Client: The target is cyclic pyranopterin monophosphate synthase from Syntrophomonas wolfei subsp. wolfei: MNFTHINEQGYARMVDVSSKNDSERIAIAQAIVKMQPETMGKIRDGAIKKGDVLGVAQIAGIMGAKQTSALIPMCHPLNLTSVNLEFAFDEVNASIIIEAEVKTTGKTGVEMEAITAVSVAALTIYDMSKAVDRWMEITDIKLLEKSGGKSGHLVRD

The starting nanobody is: AVQLQASGGGFVQPGGSLRLSCAASGFTRRVFYEGWFRQAPGKEREFVSAILLIGGSTYYADSVKGRFTISRDNSKNTVYLQMNSLRAEDTATYYCARGGDGSLEEFRSPSQDTVWGQGTQVTVSS

Computed backbone of the complex, before any changes:
Amino acid sequence: MNFTHINEQGYARMVDVSSKNDSERIAIAQAIVKMQPETMGKIRDGAIKKGDVLGVAQIAGIMGAKQTSALIPMCHPLNLTSVNLEFAFDEVNASIIIEAEVKTTGKTGVEMEAITAVSVAALTIYDMSKAVDRWMEITDIKLLEKSGGKSGHLVRD
Amino acid sequence: AVQLQASGGGFVQPGGSLRLSCAASGFTRRVFYEGWFRQAPGKEREFVSAILLIGGSTYYADSVKGRFTISRDNSKNTVYLQMNSLRAEDTATYYCARGGDGSLEEFRSPSQDTVWGQGTQVTVSS
């Protein structure tokens, strides 16, 4: 029940990882962008005037992963070794599902980098599509899977 | 490269049940459709069912709705097809497949990017 980002005087801190050994760290995260079925069709078929929505969102998510420590104050700056984003169209729920896999070799995990990647990709889909769909919703930003470090391999049910 | 291994076929009487399994290896991604096709002798391969691996949305051919149920176990990277109330016309070689992208349309109309497992025979006969 103790927060590791809080020191003995109750102020925020970066967690001390000085004594940890390097290991391969992987995280996979998800976000969902809900929209009208017609908007999803336009994105799938490349009919949005601003160009390839998913191609731009992929690049934006990669940039977001790289900038995580600049945005999230207590995250350690990390040398990422891989960032990959992929997309699926859910026809039942009229949504685009975003998945990001981030890897590093280092002393701490990449959970926040994966979450930031999908968040920035989702924002980019929203921004590029808002002229044809004003009321999209970004939901279900969550960690799906991590491996490496002390806790080993964890998968969300 | 993703590899798919189908299993669970067999011989069954009409009205019986079988469960097919499609175990996947060599991948970490869930933003793809995975599912089943079947091919009876002298007929073209036809779509049976699909599941979007992330989120779990499911789709069925009209001929199997209400009788077949597709599901997945994320921890085992395995997709299942529960086939109930089997009929003689369900006799076919069943193939599991994964689409080349994250769209249902691409999955239902397979391409060179579609990954196929080996077939498993289902025979429904008296």

Consultant: All the structures and binding outcomes here are computed rather than measured.

Client: Numbering each chain sequentially, how should the F32H, G102Y, S103F mutant rank against the starting design?

Consultant: Below it in predicted binding, so the start remains the parent. The parent's Phe32 rests against target Glu86, and its Gly102 forms a backbone-to-backbone hydrogen bond with target Phe89. The mutant cannot be placed reliably, so contacts cannot show which replacement hurts.

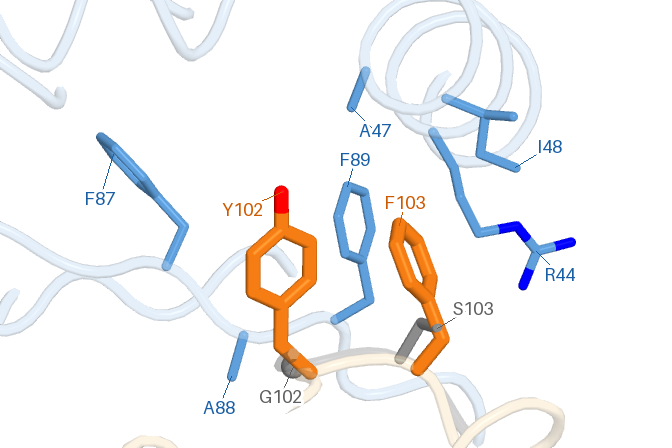
G102Y and S103F near target Arg44 and Phe89, with old side chains gray, new ones orange and target residues blue. Here and below, any dashes link polar atoms that lie close in one sampled model; the description keeps to bonds found in a majority of the models.

Client: Would G102R with L104I tighten or loosen the modelled grip?

Consultant: Tighten it, by prediction, making this the parent. Binder Arg102 keeps the backbone bond and adds packing against target Phe89, while binder Ile104 only grazes target Glu91, where leucine made firmer contact. The binder also shifts, bringing its Phe32 onto target Phe87, so the gain has no clear single source.

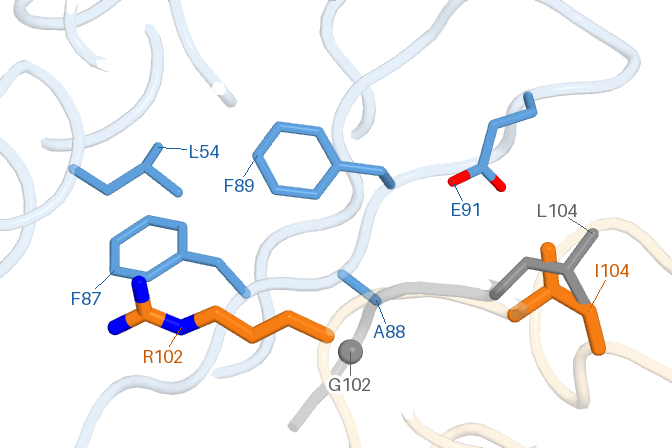
G102R and L104I near target Leu54, Phe89 and Glu91.

Client: True or false: the I54A, G100R, S103T mutant is predicted to bind less tightly than the parent.

Consultant: False; it is expected to bind slightly more tightly and becomes the parent. Binder Arg100 forms a salt bridge with target Glu86, which glycine could not, and binder Thr103 settles against target Arg44 and Phe89. The binder's smaller Ala54 still touches target Ile97 but loses Gln30.

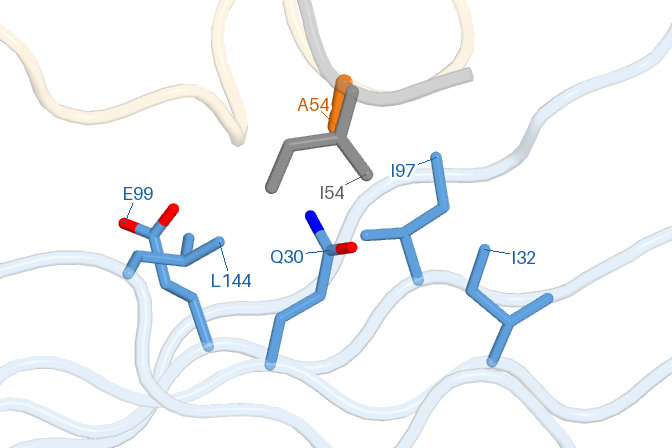
I54A near target Gln30 and Ile97.

Client: Where should G55T, G56D, E106Q rank against the parent?

Consultant: Above it in predicted binding, and all three carry forward. Binder Thr55 lies against target Asp90 and hydrogen-bonds to it, where glycine had no lasting contact. Binder Tyr59 also regains a bond to the target's Glu91 backbone. The binder's Asp56 and Gln106 make no stable contact, so threonine is the likeliest contributor, though no mutant isolates it.

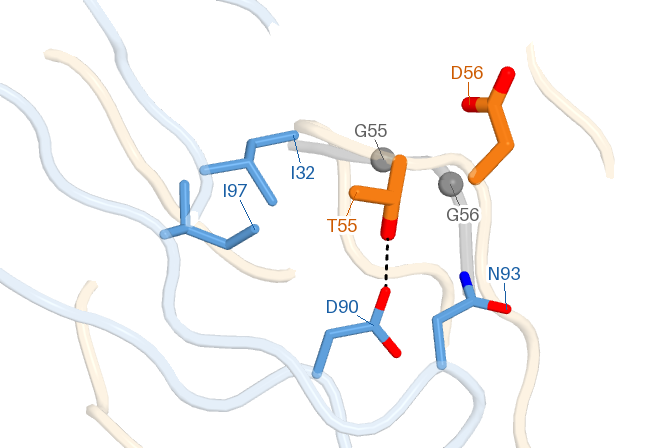
G55T and G56D near target Asp90 and Asn93.

Client: Would S57R, R102A and T103D tighten or loosen the modelled grip?

Consultant: Loosen it greatly, the predictions say, so the parent stays. Its Ser57 hydrogen-bonds to target Asp90 and Asn93, where arginine may not fit, and aspartate may suit the target's Phe89 ring less than threonine does. These are guesses, because the mutant has no dependable bound structure.

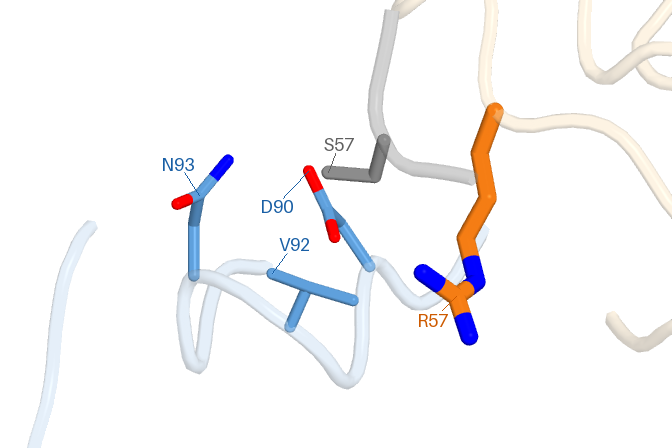
S57R near target Asp90, Val92 and Asn93.

Client: True or false: F32Y with R102L weakens predicted binding.

Consultant: False; computed binding is roughly equal, and the parent is kept. Binder Tyr32 leaves phenylalanine's patch on target Glu86, Phe87, Ala88 and Glu99. Binder Leu102 keeps the backbone bond and leans on target Phe87 and Phe89. That hydrophobic contact, with new ones from binder Arg29, may offset the loss.

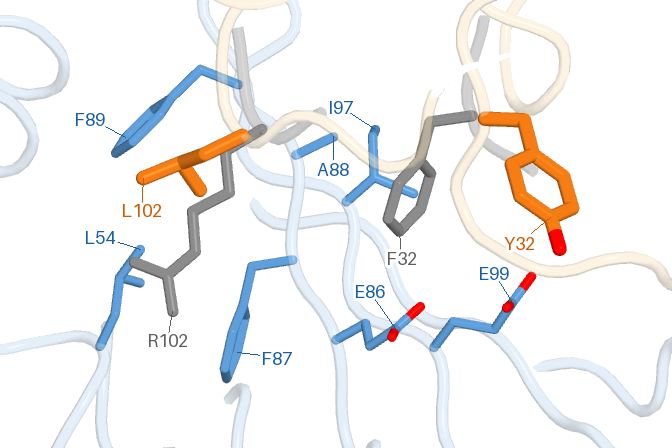
R102L and F32Y near target Glu86, Phe87 and Phe89.

Client: How should R30F with T103H rank?

Consultant: Level with the parent in predicted binding, so neither is adopted. Binder Arg30 pairs with target Glu145, whereas the phenylalanine lies across target Asn84 to Glu86 and Glu99 to Glu101, perhaps trading charge attraction for surface contact. Binder His103 meets target Arg44 and Phe89, as threonine does.

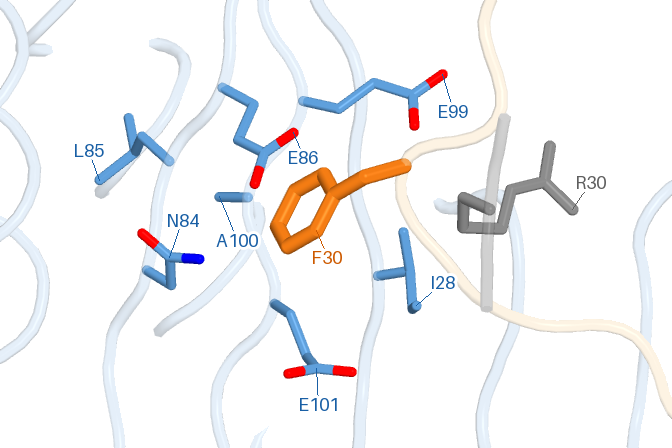
R30F near target Asn84, Glu86, Glu99 and Glu101.

Client: Would S57Y with Y59R tighten or loosen the modelled hold?

Consultant: A large loosening is predicted, and the parent stands. Binder Tyr57 touches target Asp90 and Val92 but lacks serine's hydrogen bonds. Binder Arg59 gives up tyrosine's bond to the target's Glu91 backbone and its contact with Val92. The binder shifts, plausibly because it is no longer anchored to this target loop.

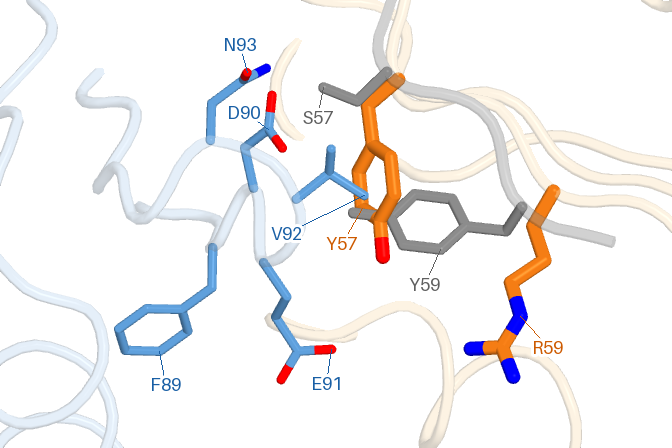
S57Y and Y59R near target Asp90, Glu91, Val92 and Asn93.

Client: True or false: the R30K, R102M mutant is expected to bind less tightly.

Consultant: False; predicted binding is about equal, leaving the parent in place. Binder Lys30 stays positive and pairs with target Glu101 instead of Glu145, suggesting this acidic surface offers alternative partners. Binder Met102 keeps the backbone bond and reaches target Leu54 and Phe89, without a net gain.

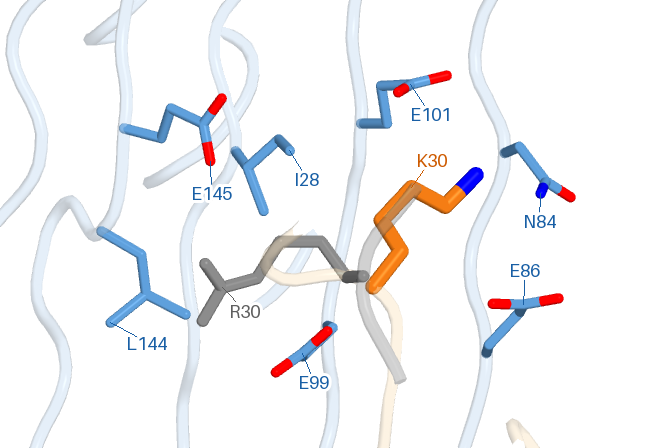
R30K near target Ile28, Glu101 and Glu145.

Client: Where should F32Y with D101A rank?

Consultant: Probably below the parent in predicted binding, so it is set aside. Binder Tyr32 only brushes target Glu86, perhaps because its added hydroxyl fits phenylalanine's site poorly, and binder Arg30 loses its salt bridge. Binder position 101 hardly reaches target Ala88 with either side chain.

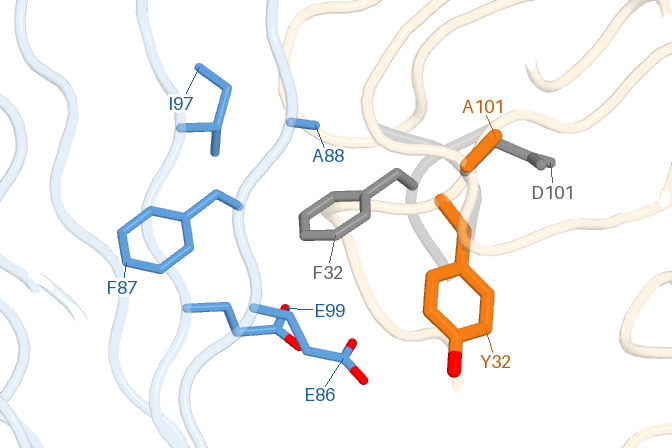
F32Y and D101A near target Glu86, Ala88 and Glu99.

Client: Would F32V, A54N and R102V tighten or loosen the modelled grip?

Consultant: Loosen it, by prediction, so none is kept. Binder Val32 seems too short to reach the patch that phenylalanine covers. Binder Asn54 gains a hydrogen bond to target Gln30, and binder Val102 sits against target Phe89 with the backbone bond intact, but these apparently do not compensate.

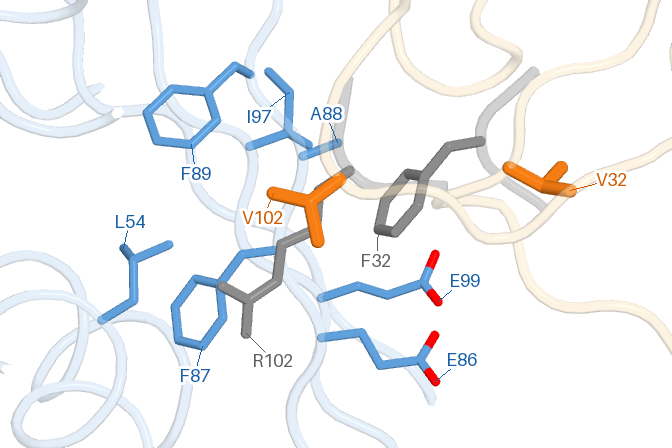
R102V and F32V near target Glu86, Phe87 and Phe89.

Client: True or false: Y33F with R102Y weakens predicted binding.

Consultant: True, it is computed to bind less tightly, and the parent remains. Binder Tyr33 hydrogen-bonds to the target's Phe89 backbone, and phenylalanine lacks the hydroxyl to do so. Binder Tyr102 retains its own backbone bond. The missing hydroxyl may matter in this setting, but the replacements are not separated.

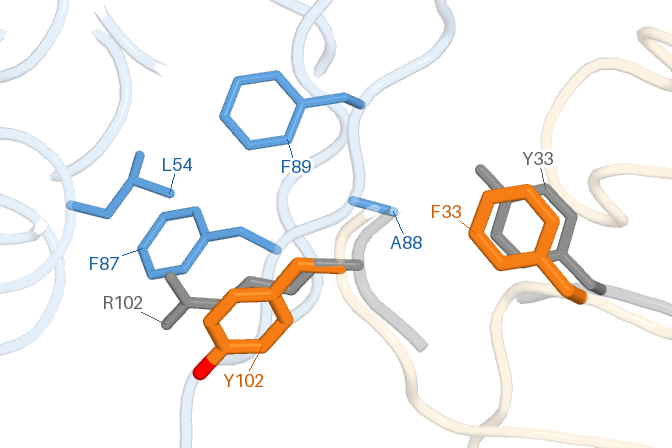
R102Y and Y33F near target Leu54 and Phe89.

Client: How should F32K, R100K, T103F rank?

Consultant: Below the parent in predicted binding, so it is dropped. Binder Lys32 takes over the salt bridge to target Glu86 as binder Lys100 disengages, but the broad aromatic contact at binder position 32 is gone. Binder Phe103 additionally reaches target Ile48, seemingly too little to make up for it.

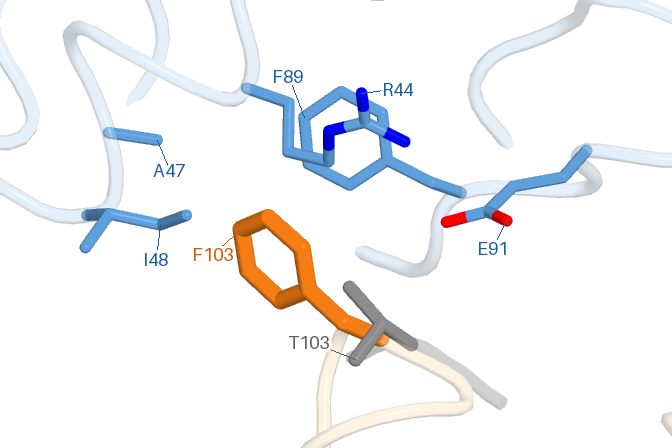
T103F near target Arg44, Ile48 and Phe89.

Client: Would S57W with T58I tighten or loosen the modelled hold?

Consultant: Loosen it sharply, in the predictions, so the parent stays. Binder Trp57 still touches target Val92 but loses serine's bonds to target Asp90 and Asn93, and the binder shifts. Binder Thr58 has only a faint contact to lose, so bulk at position 57 is the likelier cause.

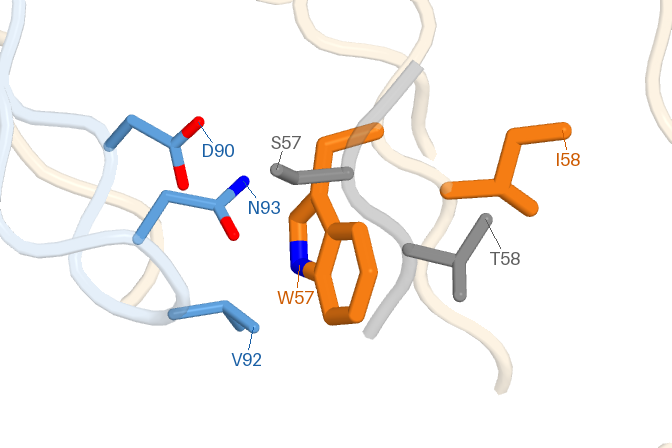
S57W and T58I near target Asp90, Val92 and Asn93.

Client: True or false: the R102M, T103H mutant is expected to bind less tightly.

Consultant: True; predicted binding is weaker, and the parent is kept. Both replacements preserve their local contacts, and each appears in an earlier mutant that ranks level. Binder Arg30 loses target Glu145 and binder Tyr59 its bond to target Glu91, but level mutants share those losses, so the contacts do not explain this result.

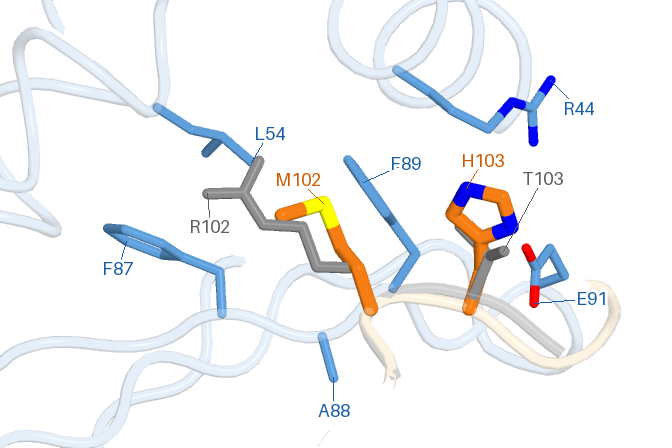
R102M and T103H near target Arg44, Leu54 and Phe89.

Client: Where should F32Y, Y33F, R102Y rank?

Consultant: Level with the parent in predicted binding, so it is not adopted. The binder's Tyr32 and Phe33 only skim the target, but its Thr28 gains a hydrogen bond to target Glu145 and its Arg29 a salt bridge to target Glu99. These may explain why it fares better than Y33F and R102Y without F32Y.

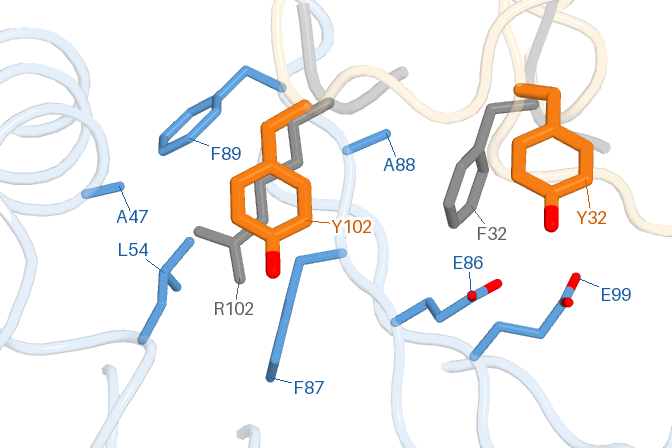
R102Y and F32Y near target Glu86, Phe89 and Glu99.

Client: Which design is best overall?

Consultant: The one carrying I54A, G55T, G56D, G100R, G102R, S103T, L104I and E106Q. It is predicted to bind far better than the start, with a confidently modelled interface.

Its sequence is: AVQLQASGGGFVQPGGSLRLSCAASGFTRRVFYEGWFRQAPGKEREFVSAILLATDSTYYADSVKGRFTISRDNSKNTVYLQMNSLRAEDTATYYCARGRDRTIEQFRSPSQDTVWGQGTQVTVSS

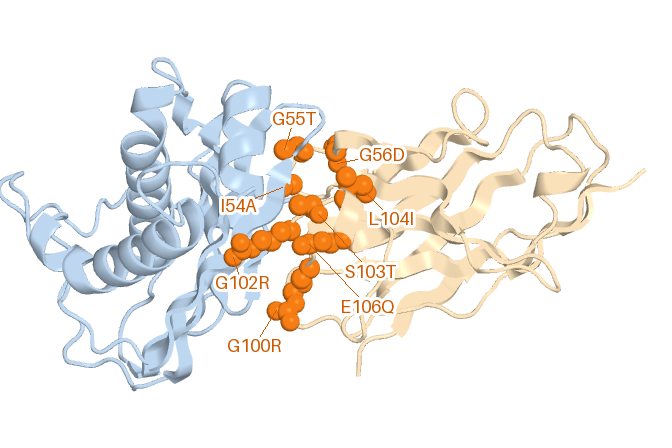
The whole final complex, with the target pale blue, the binder pale orange and side chains that differ from the start as orange spheres.

Client: What does this target want from a binder?

Consultant: The predictions favor hydrogen bonds along the target's strand and loop from Phe89 to Asn93. In the binder's CDR2, that means small hydroxyl side chains, Thr55 and Ser57, at target Asp90, with binder Tyr59 reaching target Glu91 and Val92. Target Phe89 bonds to binder Tyr33 and the backbone of binder position 102, where several side chains preserve the bond, and binder Thr103 lies alongside.

They also favor binder Phe32 over target Glu86 to Ala88, and positive side chains facing the acidic strands: binder Arg100 at target Glu86 and binder Arg30 at target Glu145. These contacts appear tradeable when others replace them.

The clearest thing to avoid is bulk at binder position 57, since every such mutant is predicted to bind far worse, though each carries other replacements. Mutants with histidine, valine or lysine at binder position 32 also rank lower, and removing the binder's Tyr33 hydroxyl shows no predicted advantage.